# Binding a strand edge and the helix beside it

An exposed strand edge offers a binder backbone hydrogen bonds, which form only at the right distance and angle. Beside this one lies a helix that mixes greasy side chains with acidic ones, so a partner must cover nonpolar surface while accommodating charge. The site belongs to a universal stress protein family protein from Eubacteriales, and the binder is a 78-residue miniprotein. All structures and binding outcomes here come from computation, not measurement.

Target sequence, possibly one domain of the protein: MQLKENTMICVTQQKTCARLIKTGVQIQEKQGGNIFVVHVAPIGWNILGNSKEGEALDYLFDISKEVGAHMTVLRSSEVVKTIIDFCEKHAIRTIVLGESREKSADNNVIAKLSKKIGNSIDIKVLATD

Starting binder: NLKKEIKKLGKDDEEQNKFVAKEAIKKLIKLAKKKKLNKKEIRKAFFKFVGDIMSKFVSFEFDFNYIDKELEKALKKQ

In silico complex, binder last:
Amino acid sequence: MQLKENTMICVTQQKTCARLIKTGVQIQEKQGGNIFVVHVAPIGWNILGNSKEGEALDYLFDISKEVGAHMTVLRSSEVVKTIIDFCEKHAIRTIVLGESREKSADNNVIAKLSKKIGNSIDIKVLATD
Amino acid sequence: NLKKEIKKLGKDDEEQNKFVAKEAIKKLIKLAKKKKLNKKEIRKAFFKFVGDIMSKFVSFEFDFNYIDKELEKALKKQ
Repeated sequence: MQLKENTMICVTQQKTCARLIKTGVQIQEKQGGNIFVVHVAPIGWNILGNSKEGEALDYLFDISKEVGAHMTVLRSSEVVKTIIDFCEKHAIRTIVLGESREKSADNNVIAKLSKKIGNSIDIKVLATD
Repeated sequence: NLKKEIKKLGKDDEEQNKFVAKEAIKKLIKLAKKKKLNKKEIRKAFFKFVGDIMSKFVSFEFDFNYIDKELEKALKKQ
């Protein structure tokens, strides 16, 4: 096992969390390390796109705990910077992200992240529609 | 006040997150004793309380695995 072996799953919507987490588990089974389930919520936005934010948190925690993942939620409008800072802090090797034909904000984050990270971190993108 | 102090620091750190989590747990343990809540009810109340603290307009970071571990410790010691 090597340094920088952890998997980060960046979730944005409650309805797509389980799919992204399953992919992260498959990656962790092959590469080892810990799994981090992370939600970065922009200032002014509902957690996981759900107005019942406590229920969203309870749901995300249950599925994260079931797979032995660490769960972190951050409120920040600097989404890309926050992701990069988290990757450095927690020795992340692989990031799992979702893309959507309807939500260009998620796709913009993926594009900016890819440019800044280059080849130093593996990025796995799943279609979530 | 607490919001102003978090804002002045410019970033969240583990010590601030731990402090906020411990204060939330103290409040929830008092509530659990008063209303005789079971563990499932306490967890739901905790996530509702944390959801309320996670204001849409204040930067923060919460490590929920740390918070869950501290809650379990507090419930065992009662």

At the start, binder F60, F62 and F64 make backbone hydrogen bonds with target R75, V73 and M71, while binder R43 and F47 face the target helix. Each candidate makes replacements in the best design so far and is compared with it. Residues are the binder's unless marked as the target's.

## 1. Positions 47, 56 and 60

What comes of F to R at position 47, K to P at position 56 and F to R at position 60?

Prediction: The candidate is expected to bind much more weakly. Beforehand, F47 lies against target L57, D58 and F61, K56 hydrogen-bonds to target G44 and N46, and F60 pairs with target R75. The new complex cannot be modelled reliably. Arginine may suit the partly greasy helix poorly, and proline lacks a backbone NH, but no single cause is isolated.

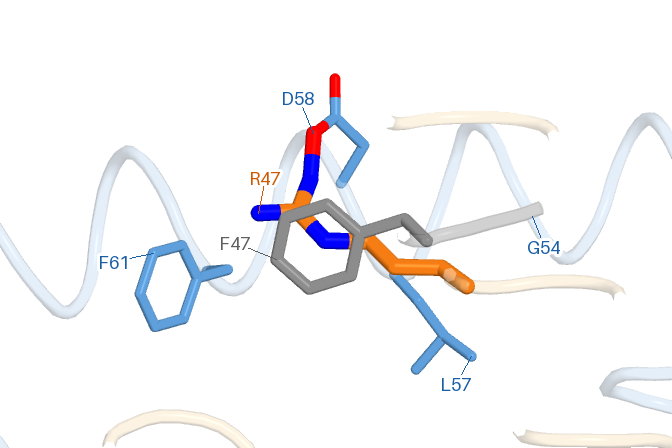
F to R at position 47, with the old side chain gray, the new one orange, and target G54, L57, D58 and F61 blue. Dashes in these pictures mark polar contacts in a single prediction; only those that persist from model to model count as bonds in the text.

## 2. Positions 47, 56 and 60 again

What if F to R at position 47 and K to P at position 56 come with F to G at position 60?

Prediction: This version, too, is modelled to bind much more weakly. Its placement is uncertain, leaving no new contacts to read. Suspicion falls on the two replacements shared with candidate 1.

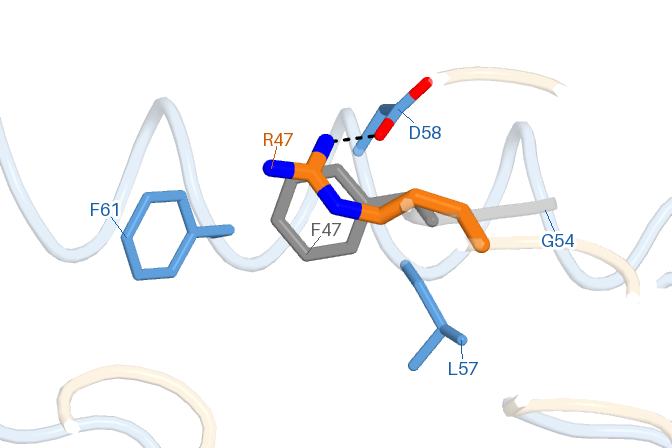
F to R at position 47, beside target G54, L57, D58 and F61.

## 3. Positions 14, 47 and 60

How do E to W at position 14, F to Y at position 47 and F to E at position 60 fare?

Prediction: Weaker binding is expected. E14 grazes target K89, whereas W14 finds no lasting partner. Y47 touches target G54, L57 and D58 but misses target F61, and E60 keeps only the backbone bond to target R75. A salt bridge forms between K44 and target E55, while that between D68 and target K65 disappears. The lost aromatic contact may contribute.

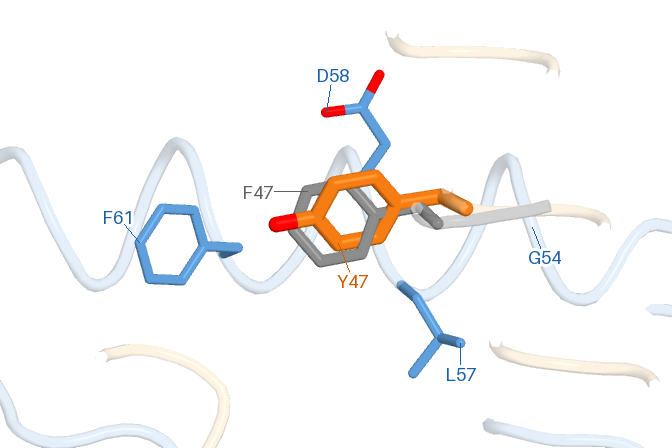
F to Y at position 47, with target G54, L57, D58 and F61.

## 4. Positions 43, 48 and 56

What about R to H at position 43, K to L at position 48 and K to R at position 56?

Prediction: Together they give a design computed to bind more weakly, with no dependable picture of its contacts. Originally R43 forms salt bridges with target D58 and D62, K48 skims target G54, and K56 holds the loop around target G44. Histidine, shorter and usually neutral, is plausibly a poor substitute beside two acids.

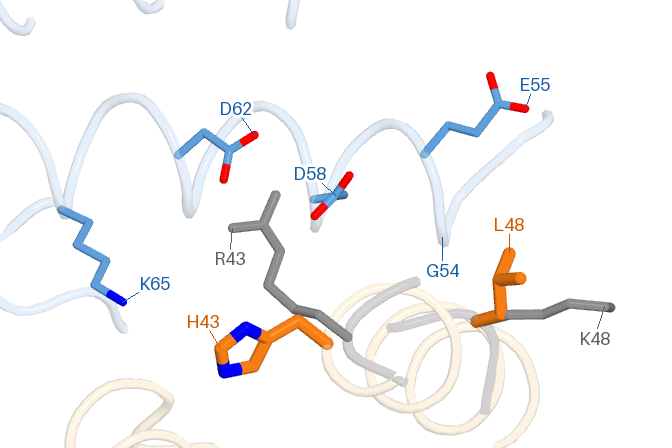
R to H at position 43 and K to L at position 48, near target G54, E55, D58, D62 and K65.

## 5. Positions 54, 56 and 64

What follows from M to A at position 54, K to E at position 56 and F to V at position 64?

Prediction: The design is expected to bind more weakly. A54 keeps a backbone bond to target R75 but no longer reaches target V73, and E56 lets go of the target loop. V64 retains target F61 and M71 while losing target L57 and V73. A new contact between V50 and target L57 apparently cannot make up the difference.

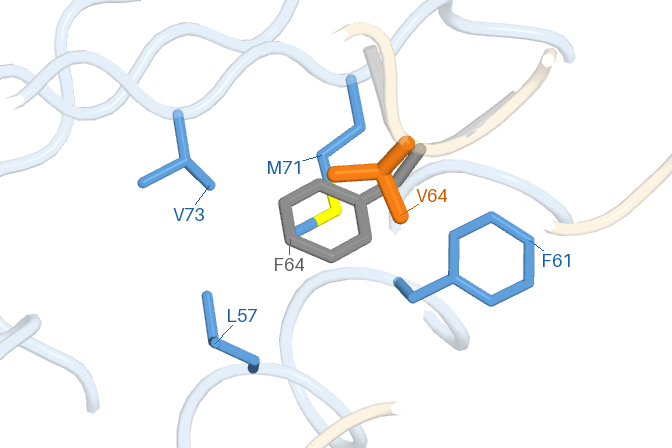
F to V at position 64, among target L57, F61, M71 and V73.

## 6. Position 62

What does F to G at position 62 do alone?

Prediction: It weakens modelled binding. Both residues make the same backbone bond to target V73, so the contacts offer no explanation. Glycine's flexibility may loosen the binder's strand at this point.

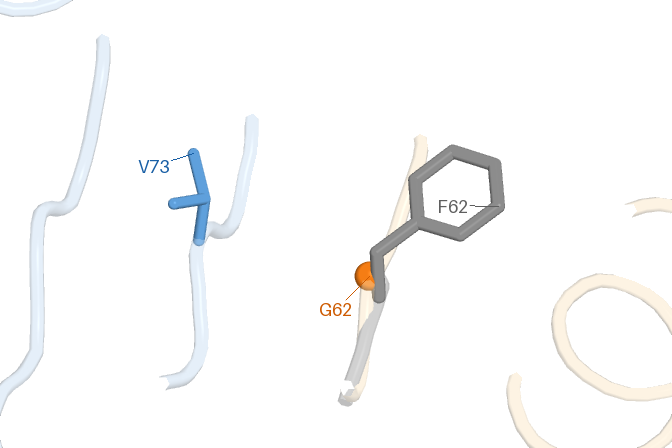
F to G at position 62, opposite target V73.

## 7. Position 60

And F to G at position 60 alone?

Prediction: This candidate is predicted to bind much more tightly and becomes the best design so far. G60 keeps the backbone bond to target R75 and gives up the ring's packing against it. Perhaps glycine permits a backbone shape that suits the pairing here. The same replacement appears in candidate 2, where its companions evidently override the benefit.

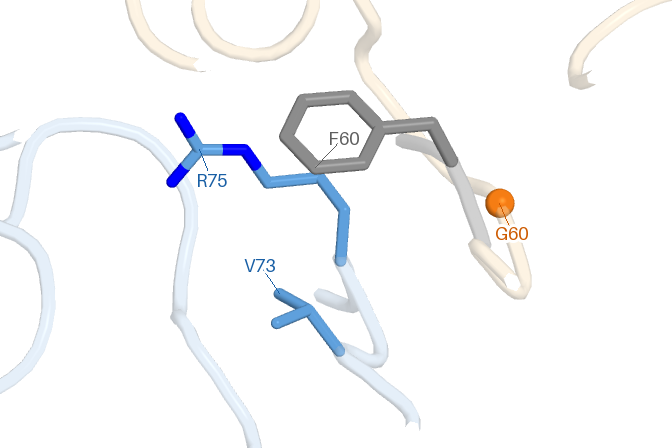
F to G at position 60, with target V73 and R75.

## 8. Position 62

How does the binder respond to F to I at position 62?

Prediction: It is expected to bind much more weakly. F62 pairs with target V73, but the isoleucine version cannot be placed with confidence. Isoleucine generally suits strands, and the cause remains unclear.

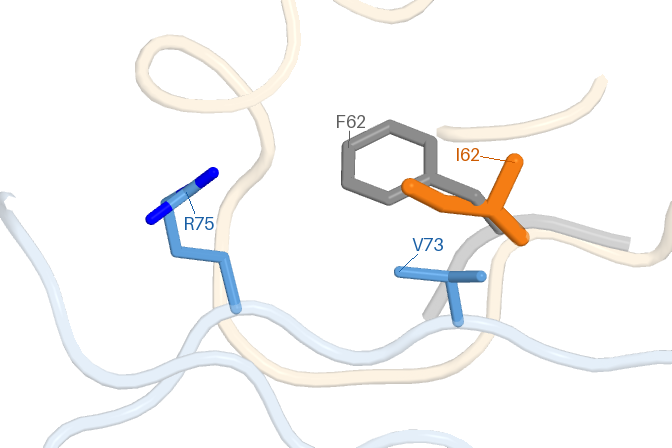
F to I at position 62, near target V73 and R75.

## 9. Position 58

Does V to E at position 58 matter?

Prediction: Computed binding is about the same, and the replacement is not kept. Either side chain rests against target I43 from a binder loop. Glutamate's carbon stem may stand in for valine while its charge stays in water.

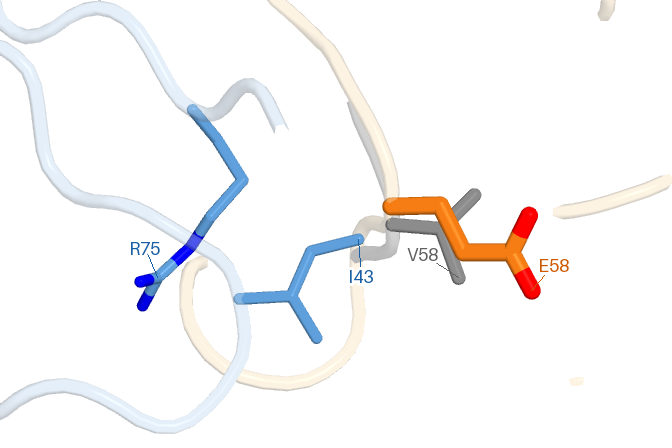
V to E at position 58, with target I43 and R75.

## 10. Position 59

Next door, what is the effect of S to H at position 59?

Prediction: Much weaker binding is predicted. S59 only brushes target R75, whereas H59 settles against target I43, and V58 loses its own contact there. The larger side chain may rearrange the loop leading into the binder's strand.

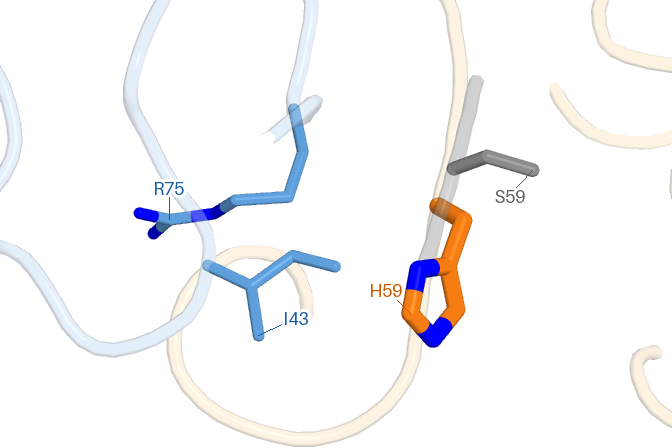
S to H at position 59, with target I43 and R75.

## 11. Position 60

What happens with G to S at position 60?

Prediction: The candidate is modelled to bind much more weakly. The backbone bond to target R75 persists, so contacts do not account for this. Sensitivity to so small a side chain suggests that glycine's backbone freedom matters.

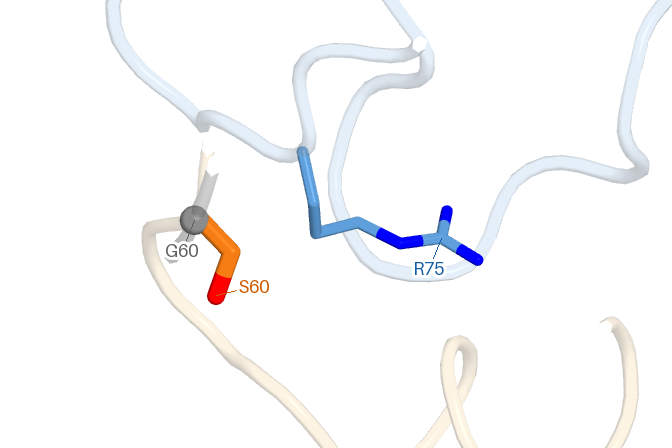
G to S at position 60, opposite target R75.

## 12. Positions 51, 58 and 68

How do G to A at position 51, V to E at position 58 and D to Y at position 68 combine?

Prediction: The result is expected to bind more tightly, and all three are carried forward. Where G51 hardly meets the target helix, A51 sits against target E53. E58 maintains the contact with target I43, and Y68 takes over from aspartate against target F61. R43 also gains a hydrogen bond to the backbone of target D58. Since E58 alone changes little, the added methyl group and aromatic ring are likelier contributors, though their effects cannot be separated.

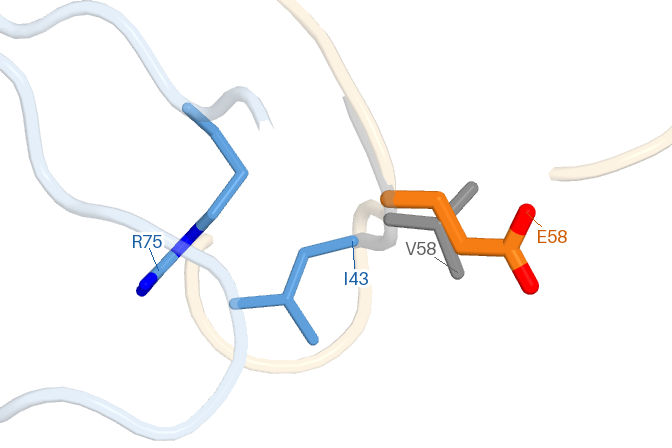
V to E at position 58, beside target I43 and R75.

## 13. Positions 43, 62 and 68

What results from R to K at position 43, F to I at position 62 and Y to D at position 68?

Prediction: Modelled binding becomes much weaker. K43 preserves the salt bridges to target D58 and D62 but lacks arginine's bond to the target backbone and its contact with target F61. I62 still pairs with target V73. D68 bridges to target K65 and the F57 backbone bonds to target R75, while D13 loses target K89 and E58 loses target I43. Charge alone may be insufficient at position 43, but any of the three could be responsible.

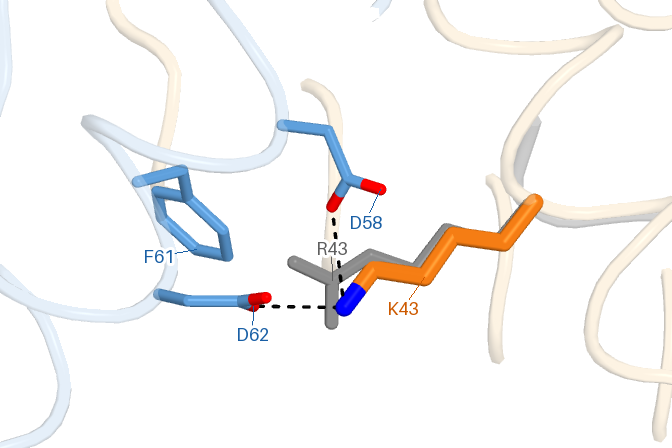
R to K at position 43, facing target D58, F61 and D62.

## 14. Positions 54, 57 and 62

Where do M to I at position 54, F to M at position 57 and F to I at position 62 lead?

Prediction: Expected binding is essentially unchanged, so the best design so far stays. I54 keeps the contact with target V73, and I62 keeps the backbone pairing. The backbones of I54, S55 and M57 gain hydrogen bonds to target R75, while E58 leaves target I43. Those bonds may offset the cost that I62 shows alone in candidate 8.

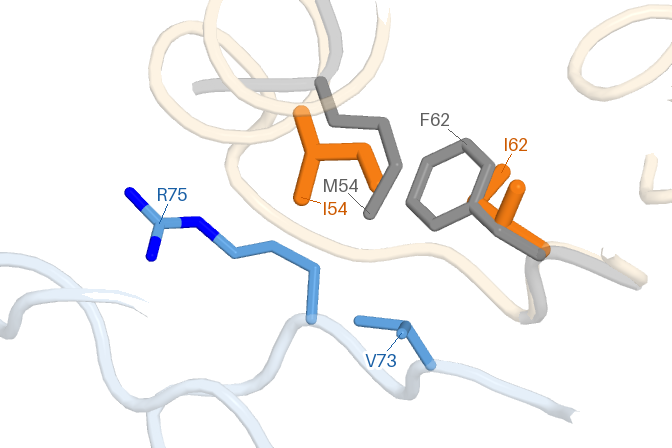
F to I at position 62 and M to I at position 54, with target V73 and R75.

## 15. Positions 47, 58 and 64

What of F to M at position 47, E to Q at position 58 and F to W at position 64?

Prediction: This design is computed to bind much more weakly. Q58 still touches target I43, but M47 loses target L57 and W64 loses target V73. Both newcomers are hydrophobic, which suggests that shape matters on this patch as well as greasiness.

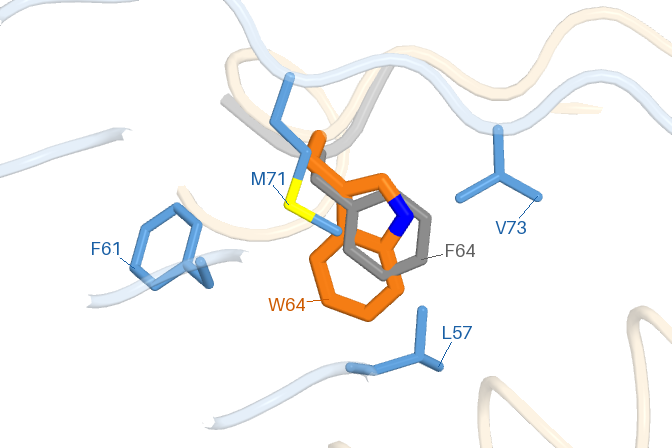
F to W at position 64, among target L57, F61, M71 and V73.

## 16. Positions 58, 60 and 62

How does binding respond to E to I at position 58, G to W at position 60 and F to Y at position 62?

Prediction: It is expected to weaken. I58 leaves target I43 and only grazes target R75. W60 and Y62 keep their backbone bonds, and Y62 adds packing against target V73. Losing glycine is a plausible cause, though it is not isolated here.

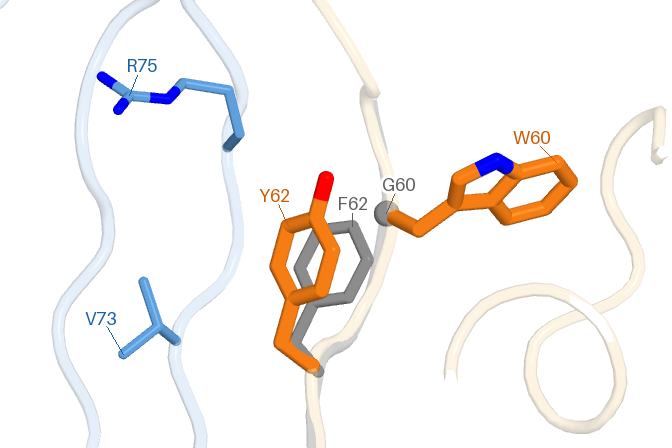
F to Y at position 62 and G to W at position 60, opposite target V73 and R75.

## 17. Positions 51, 57 and 62

What changes with A to G at position 51, F to Y at position 57 and F to Y at position 62?

Prediction: The candidate is predicted to bind more weakly. Both tyrosines make the same contacts as the phenylalanines, while G51 loses the snug fit against target E53. Also gone are the D13 bridge to target K89, the R43 bond to the backbone of target D58, and the E58 contact with target I43. This fits a useful role for A51 without proving it.

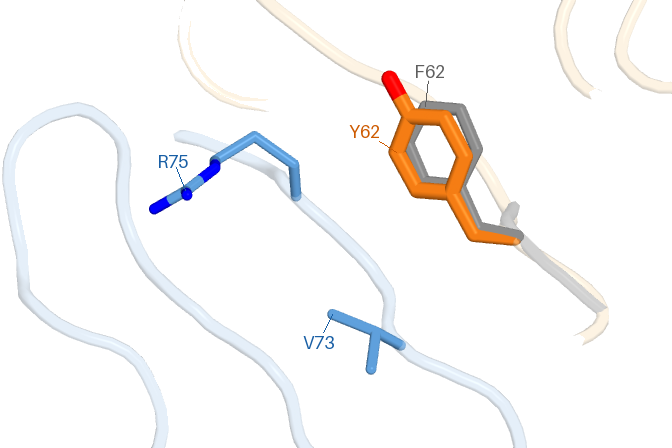
F to Y at position 62, near target V73 and R75.

## 18. Position 60

What does G to D at position 60 bring?

Prediction: The design is expected to bind much more weakly. D60 keeps the backbone bond to target R75 but forms no salt bridge with it. E58 loses target I43, although K44 gains a bridge to target E55 and F62 gains packing against target V73. As with serine, restricted backbone freedom may be the cost.

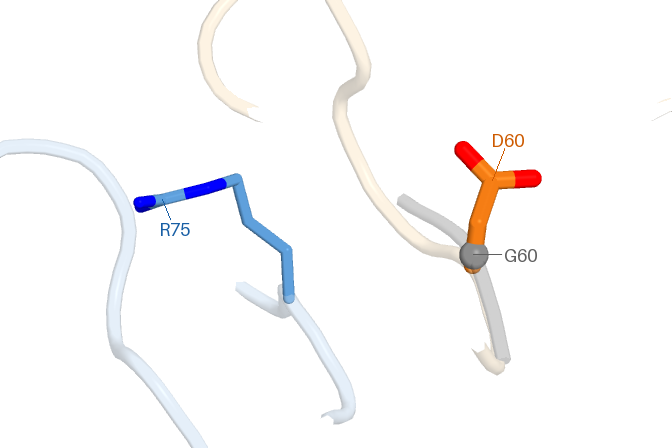
G to D at position 60, opposite target R75.

## What this target wants

The best design overall is candidate 12, predicted to bind much more tightly than the start. It carries G to A at position 51, V to E at position 58, F to G at position 60 and D to Y at position 68.

Final binder: NLKKEIKKLGKDDEEQNKFVAKEAIKKLIKLAKKKKLNKKEIRKAFFKFVADIMSKFESGEFDFNYIYKELEKALKKQ

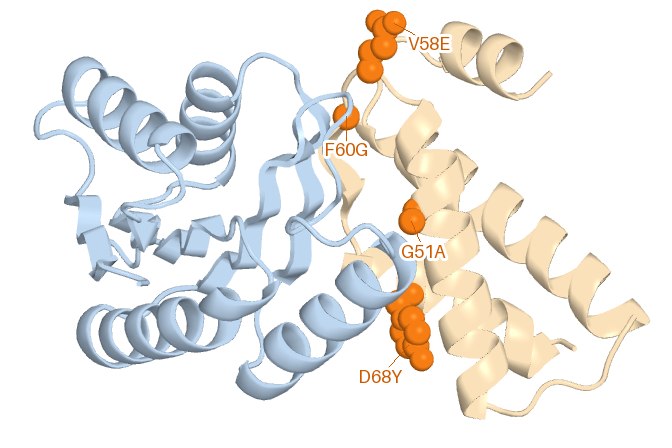
The final complex, with the target pale blue, the binder pale orange and side chains that differ from the start as orange spheres.

The predictions favor backbone pairing from binder positions 60, 62 and 64 to target R75, V73 and M71. The clearest preference is glycine at position 60, where phenylalanine, serine and aspartate each do much worse. Position 62 favors phenylalanine over glycine or isoleucine, although isoleucine is tolerated in one combination. Between them, E61 reaches target K89 and H90, but no alternative is tested.

Across the nonpolar patch around target L57, the predictions favor phenylalanine at positions 47 and 64. The favored design also has R43 beside target D58 and D62, a small A51 against target E53, a hydrophobic M54 on target V73 and an aromatic Y68 on target F61. These preferences come from combined replacements and are less certain.

In the binder loop, position 58 accepts valine or glutamate, and every candidate that replaces K56 fares worse, always alongside other changes. The predictions argue against histidine at position 59, against reshaping the rings at positions 47 and 64, and most clearly against adding a side chain at position 60.